The target is inosine 5'-monophosphate dehydrogenase from the PVC group.

Target sequence: MSRLKQNESITHIMSKDLQTINSQTPLSTVGKIFAESGFHHLPVVSGEKLVGIVSFVDLMRVSFKDSFGVTAQQTVYDVLDRTLDVEAIMTKNPVTVCSNDTIKHAASILARGDFHALPIVGDDQQLLGLVTSADLINYLLEQY

Starting minibinder: SSQDIQTKNNLEYVDYALKEKIRRFIDADEARRLLDEVRRVRDEYRRSGSTAGLSSLMRRVLELIQ

Predicted complex (target, then binder):
């Protein structure tokens, strides 16, 4: 039983209702998505093709310190929307897996600890889904 | 509002950064005190919209990540 679960396709646990962004999405909109959702990673797409990923930490790396420099009438996002874009802060060429990869394989990649979200892609880098380290942990907990 | 978004993200990042740096760089008693303060500031912001204490926490985080 348990051996069969770890050999299942990653598509059984991946998130398919994806919030995505593109290179034209303002960083203020990215900030709003993070503040109002439980998401900490946003795939960046061009059409259906995955081109990068933005994490909450990526955004805060460029926004946190500058929050001290703004007035009560403006926010750091007023500045960022004029000076940076998604492409400037995203991880280009993120590590991905294919739809036929197993949960075990995805877990082994995420267990290295270099990153916490793993896009699932099809042919031609078509974005199919996303799995996070948290998603994987929750899935494993449900097996007990 | 944009100000609410900035505040929520800064509070979330302070929590993240303290947890990240706590494992590596400061002792457990200080860690507990700082995380308790984050909870207090977040609760007060939710209750009243006050950001009192947030700037001090953010300055502490900036010191830790330098």
């Amino acid at each position: 039983m348990s051996r069969l679960k770890q050999n299942e396709s990653i598509t059984h646990i991946m998130s398919k209702d994806l919030q995505t962004i593109n290179s034209q999405t303002p960083l203020s909109t990215v900030g709003k998505i993070f503040a109002e959702s439980g998401f900490h990673h946003l795939p960046v797409v061009s059409g259906e093709k995955l081109v990068g990923i933005v994490s909450f930490v990526d955004l805060m790396r460029v926004s946190f310190k500058d929050s001290f420099g703004v007035t009560a009438q403006q926010t750091v996002y007023d500045v960022l929307d004029r000076t940076l874009d998604v492409e400037a802060i995203m991880t280009k060429n993120p590590v991905t897996v294919c739809s036929n990869d197993t949960i075990k394989h995805a877990a082994s990649i995420l267990a290295r600890g270099d990153f916490h979200a793993l896009p699932i892609v099809g042919d031609d880098q078509q974005l199919l889904g996303l799995v996070t380290s948290a998603d994987l942990i929750n899935y494993l907990l449900e097996q007990y | 509002s944009s100000q609410d978004i900035q505040t929520k993200n800064n509070l979330e990042y302070v929590d993240y950064a303290l947890k990240e740096k706590i494992r590596r760089f400061i002792d457990a008693d200080e860690a507990r005190r700082l995380l308790d303060e984050v909870r207090r500031v977040r609760d007060e912001y939710r209750r009243s919209g006050s950001t009192a204490g947030l700037s001090s926490l953010m300055r502490r985080v900036l010191e830790l990540i330098q």

All structures and binding outcomes here are computed predictions, with no affinity measurements behind them.

The first design changes binder Ala17, a first-helix residue with no steady target contact, to Glu. If tested, it should come out far ahead of the starting sequence, and it becomes the incumbent. Glu17 also lacks a steady partner, although binder Glu12 gains a hydrogen bond to target His40. The benefit may be indirect.

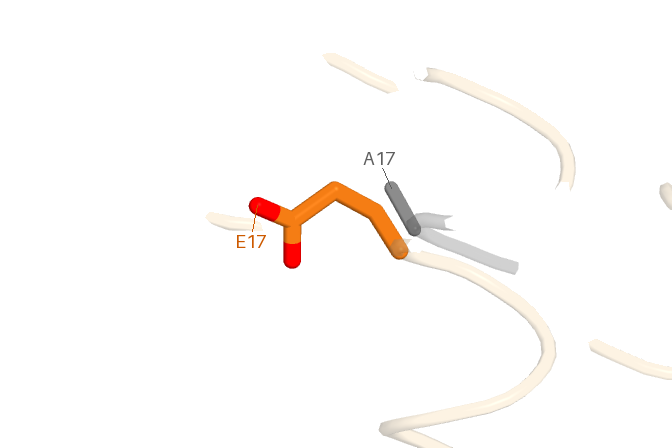
Ala17 to Glu, with the old side chain gray and the new orange; target residues, blue in close-ups, are too distant to appear. Dashes in these pictures mark polar contacts in a single prediction; the text counts only contacts that most of the models share.

Binder Asn9 to Ile replaces an amide that hydrogen-bonds to the target's Gly31 backbone and Tyr77 while resting against Ala35, Phe56 and Met60. In silico, this should sharply lower affinity. No reliable binding pose emerges, plausibly because isoleucine's side chain can supply neither hydrogen bond.

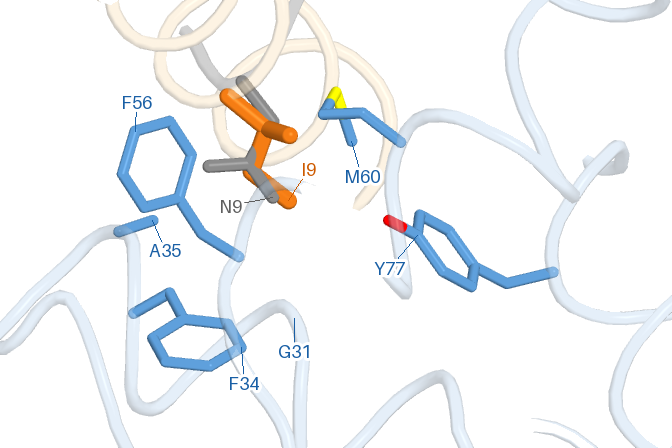
Asn9 to Ile, with target Gly31, Ala35, Phe56, Met60 and Tyr77.

Binder Ile5, which lies against target Lys32, Ala35 and Tyr77, is changed to Lys. Assessed against the target, the variant shows a large predicted loss in affinity. Its placement is uncertain; a positive charge probably suits neither this nonpolar contact nor the neighboring target lysine.

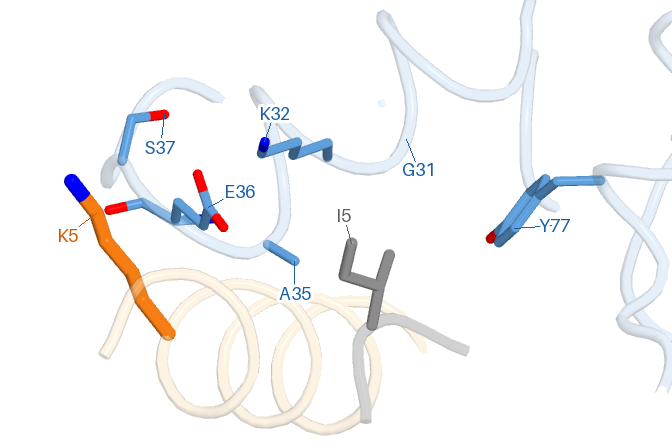
Ile5 to Lys, overlaid on the earlier pose beside target Lys32, Ala35 and Tyr77.

The next design combines binder Lys8 to Val, Tyr13 to Leu and Met58 to Ser. Lys8 grazes target Ala35, Tyr13 covers target Phe56, Met60 and Phe64, and Met58, on the third helix, meets target Phe64 and Phe68. Against the incumbent, predicted binding is much weaker. No convincing complex forms. Shrinking two side chains on the aromatic patch is a likely cause, though the substitutions cannot be judged separately.

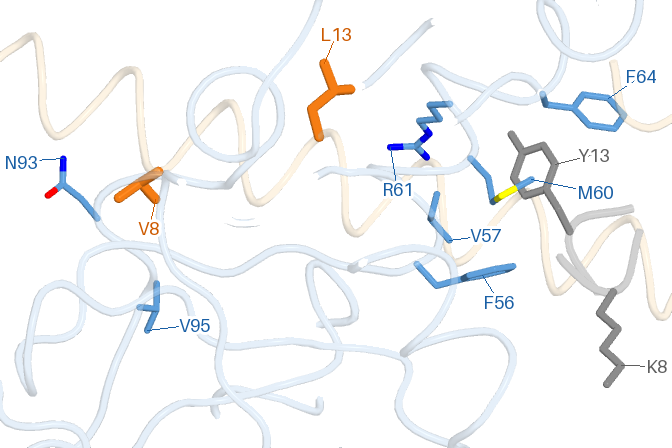
Tyr13 to Leu and Lys8 to Val, overlaid on the earlier pose with target Phe56, Met60 and Phe64.

Binder Val14 to Met lengthens a side chain that touches target Phe64. As modelled, this is a large loss for binding. The binder finds no dependable pose, perhaps because the longer chain fits poorly among its present neighbors.

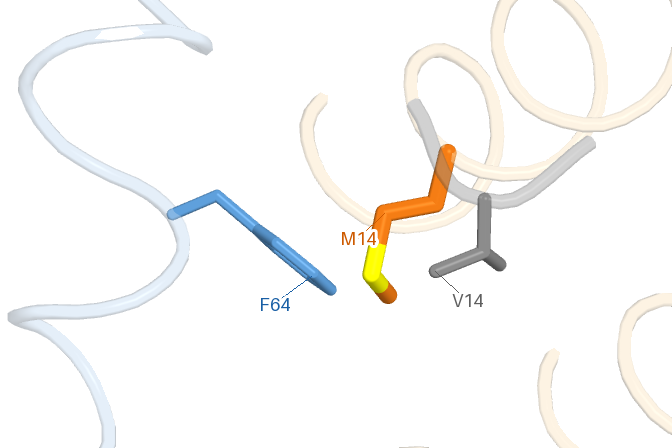
Val14 to Met, overlaid on the earlier pose beside target Phe64.

Binder Met58 to Arg puts a charge where methionine meets target Phe64 and Phe68. If it goes ahead, the incumbent is expected to remain by far the better binder. Arg58 keeps Phe68 but loses Phe64, and binder Gln3 and Gln6 lose target Thr75. The aromatic patch seems to prefer a nonpolar partner here.

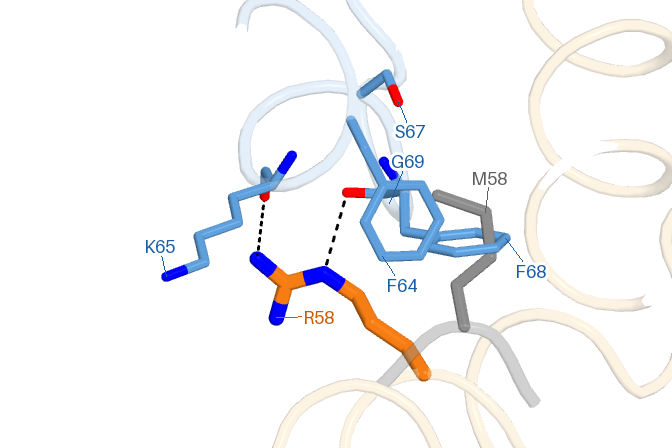
Met58 to Arg, with target Phe64, Lys65, Ser67 and Phe68.

Binder Gln6 to Ala, Glu12 to Phe and Met58 to Ala come together. Gln6 hydrogen-bonds to the target's Val76 backbone, Glu12 bonds to target His40 and touches Phe56, and Met58 contacts target Phe64 and Phe68. If tested, this design should fall far behind the incumbent. It has no well-defined pose, which could reflect the removed hydrogen bonds, the reduced packing or both.

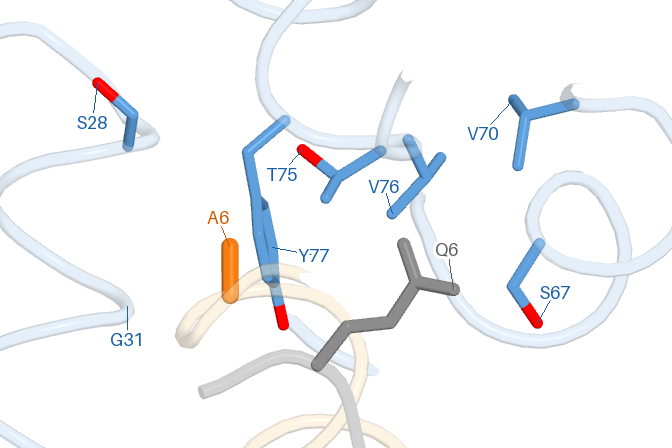
Gln6 to Ala, overlaid on the earlier pose with target Ser67, Thr75 and Val76.

Binder Gln6 to Asn shortens the side chain that touches target Ser67, Thr75 and Val76 and bonds to the Val76 backbone. In silico, affinity should drop steeply. The complex is again poorly defined. Since the amide survives, the likely problem is reach: asparagine is one methylene shorter.

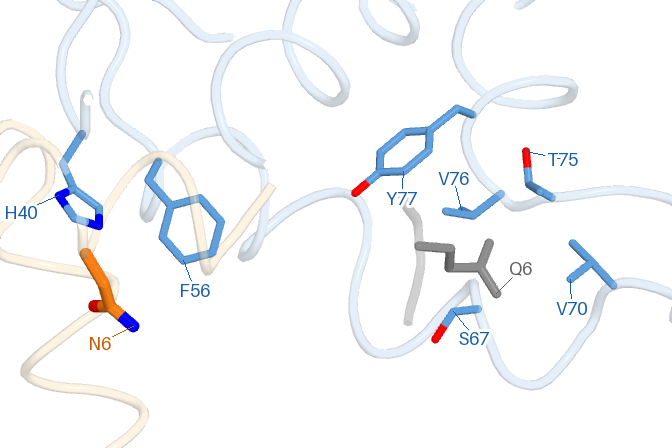
Gln6 to Asn, overlaid on the earlier pose with target Ser67, Thr75, Val76 and Tyr77.

Another design joins binder Ser2 to Asp, Val14 to Met and Leu62 to Tyr. Ser2 brushes target Thr75, Val14 touches target Phe64, and Leu62 lies on target Phe64, Lys65 and Phe68. The computed result is a gain in affinity, and all three substitutions enter the incumbent.

Asp2 settles against target Thr75, though near the like charge of Asp78. Met14 and Tyr62 keep their predecessors' partners, and binder Glu17 gains a salt bridge to target Arg61. Since Met14 alone is predicted to be harmful, its effect appears to depend on context, perhaps on how it shares Phe64 with Tyr62.

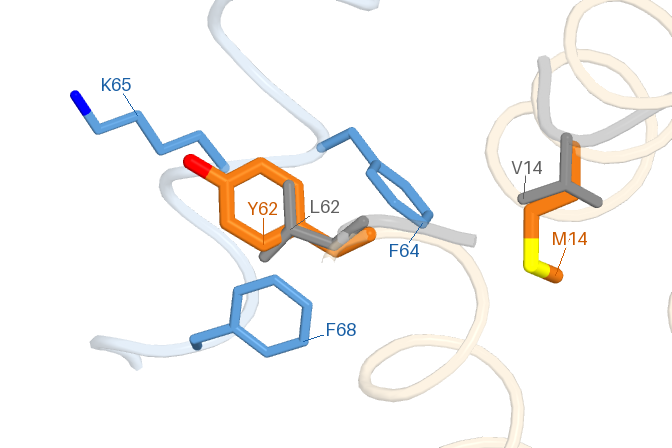
Leu62 to Tyr and Val14 to Met, with target Phe64, Lys65 and Phe68.

Binder Gln6 to Phe, Asn9 to Trp and Asn10 to Ser replace the amides bonded to target Val76, Gly31 and Tyr77, along with Asn10's contact on target Phe64. Relative to the incumbent, modelled binding is far weaker. No credible pose results, probably because bulky rings cannot reproduce the closely fitted hydrogen bonds.

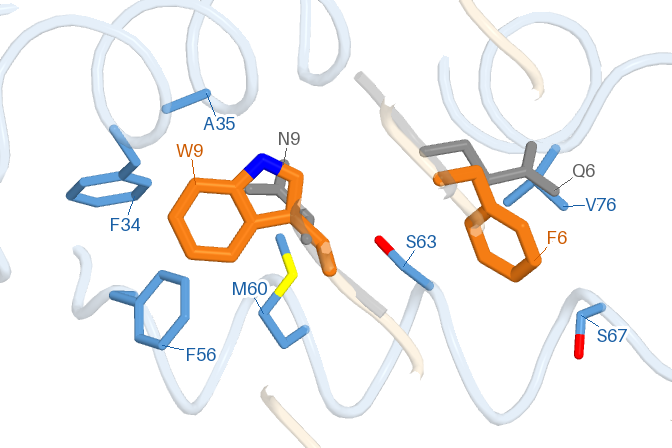
Asn9 to Trp and Gln6 to Phe, with target Ala35, Phe56, Met60 and Val76.

Binder Asn9 to Leu and Asn10 to Ala remove, respectively, the amide bonded to target Gly31 and Tyr77 and the one resting on target Phe64. On the predictions, this is a large loss for binding. Leu9 fits against target Gly31, Phe34, Ala35, Phe56 and Met60 without hydrogen bonds, while Ala10 only skims Met60 and Phe64. Nonpolar packing apparently fails to replace what the two asparagines provide.

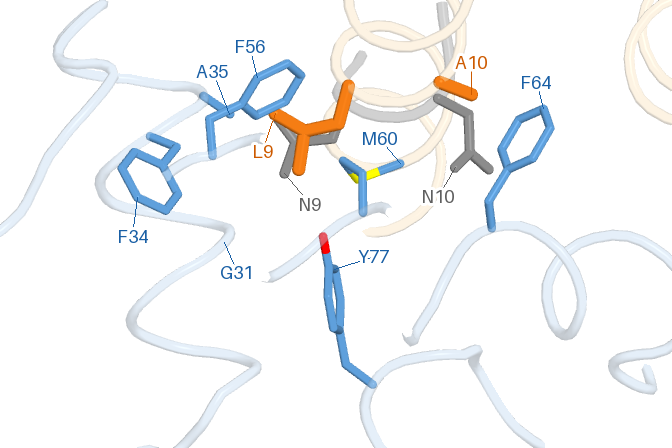
Asn9 to Leu and Asn10 to Ala, with target Gly31, Phe34, Phe56, Met60 and Phe64.

Binder Ile65, in marginal contact with target Phe64, is changed to Tyr. Should this go ahead, the incumbent is predicted to bind much better. Tyr65 has no steady target partner, and the contacts do not explain so large an effect.

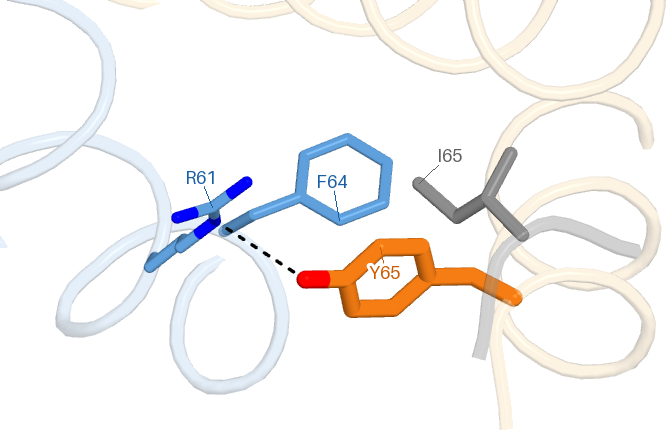
Ile65 to Tyr, with target Arg61 and Phe64.

Binder Glu17 to Arg reverses the charge paired with target Arg61. If tested, it should come out about level with the incumbent, which keeps Glu17. Arg17 makes no steady contact, while binder Ile5 picks up target Gly31 and binder Gln6 picks up target Ser67. The salt bridge thus seems dispensable; either long, charged side chain may serve.

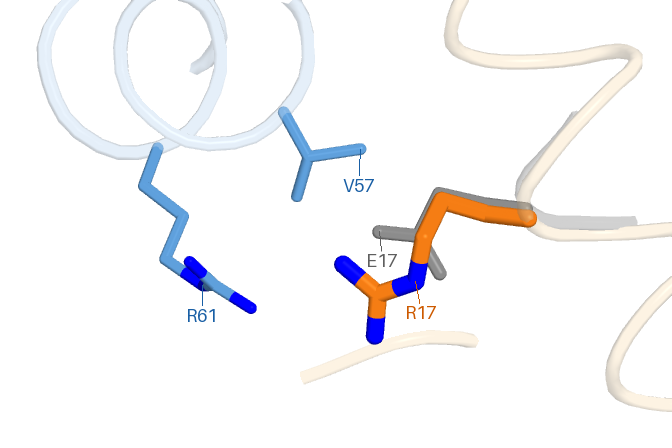
Glu17 to Arg, with target Val57 and Arg61.

Binder Tyr13 to Trp enlarges the ring seated on target Phe56, Met60, Arg61 and Phe64. In silico, this should greatly lower affinity. Trp13 exchanges target Arg61 for Val57, and binder Glu17 loses its salt bridge. Because that bridge appears expendable, a poor fit of the larger ring is the likelier reason.

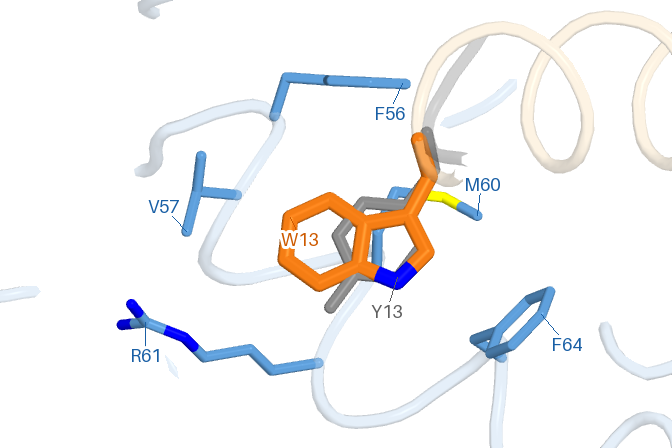
Tyr13 to Trp, with target Phe56, Val57, Met60, Arg61 and Phe64.

Binder Gln6 to Ile and Asn9 to Ile put branched hydrocarbons where amides bond to target Val76, Gly31 and Tyr77. Evaluated against the target, the variant shows a large computed loss in affinity. It lacks a trustworthy pose, consistent with a need for hydrogen bonding at these positions.

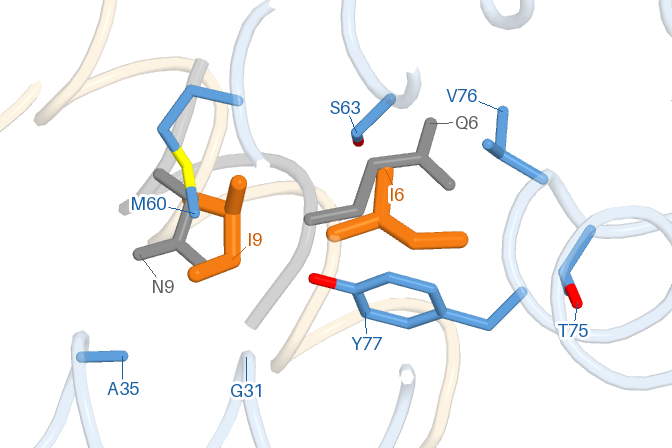
Asn9 to Ile and Gln6 to Ile, with target Gly31, Thr75, Val76 and Tyr77.

Binder Asn9 to Leu is combined with Tyr13 to Phe and Met14 to Trp. Asn9 bonds to target Gly31 and Tyr77, Tyr13 spans target Phe56, Met60, Arg61 and Phe64, and Met14 shares Phe64. Compared with the incumbent, binding is expected to be far weaker. The pose is unresolved. Losing the Asn9 amide may be enough, so neither new ring can be judged alone.

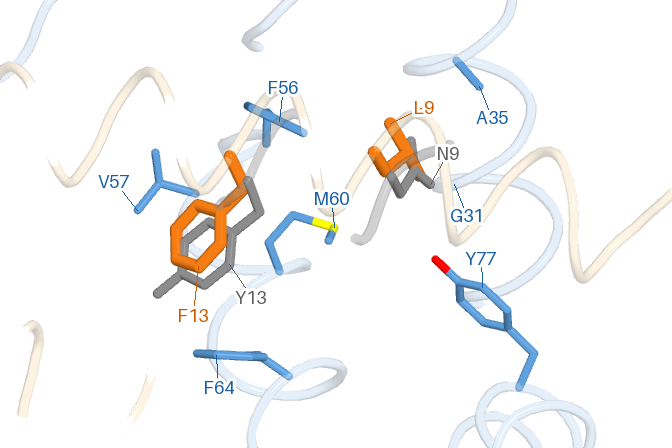
Asn9 to Leu and Tyr13 to Phe, with target Gly31, Phe56, Met60, Phe64 and Tyr77.

Binder Asp2 to Met accompanies Ile5 to Val. Asp2 touches target Thr75 near Asp78, and Ile5 contacts target Lys32, Ala35 and Tyr77. As modelled, the pair is a gain for binding, and both are kept. Met2 lies against target Ser28 and Tyr77, Val5 adds target Gly31 to the isoleucine's partners, and binder Glu17 loses its salt bridge. Relief of charge repulsion and better nonpolar fit may both contribute.

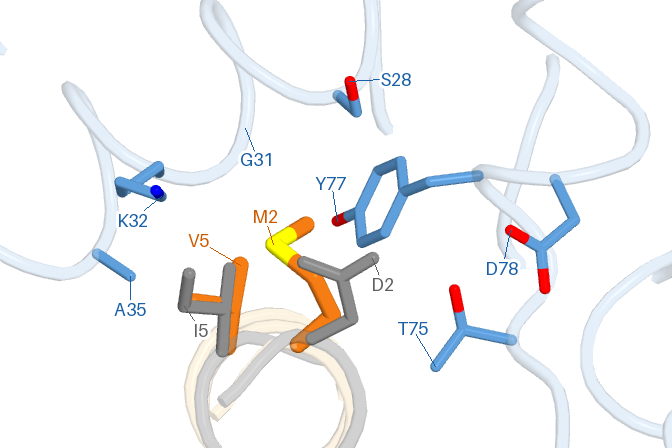
Ile5 to Val and Asp2 to Met, with target Ser28, Gly31, Lys32, Tyr77 and Asp78.

This design is the best overall, with a confidently modelled interface and far better predicted binding than the start. It carries Ser2 to Met, Ile5 to Val, Val14 to Met, Ala17 to Glu and Leu62 to Tyr.

Final sequence: SMQDVQTKNNLEYMDYELKEKIRRFIDADEARRLLDEVRRVRDEYRRSGSTAGLSSLMRRVYELIQ

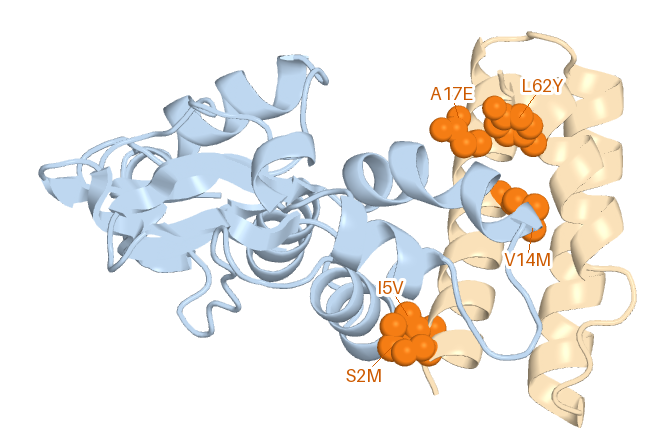
The final complex, with the target pale blue, the binder pale orange and side chains that differ from the start as orange spheres.

The predictions favor a binder that pairs precise hydrogen bonds with a fitted hydrophobic face. Binder Gln6 reaches the target's Val76 backbone, and binder Asn9 links target Gly31 and Tyr77; every design that replaces either fares far worse. The target's Phe56, Met60, Phe64 and Phe68 patch is best covered by binder Tyr13 and Met58, joined by Met14 and Tyr62 together. Near target Tyr77, nonpolar side chains are favored at binder positions 2 and 5. Position 17 does better with Glu than Ala and also accepts Arg.

On the binder, the predictions argue against shortening Gln6, trading the amide at 6 or 9 for a hydrophobic group, and placing positive charge at 5 or 58. They also disfavor Trp at 13, Tyr at 65 and Met at 14 introduced on its own.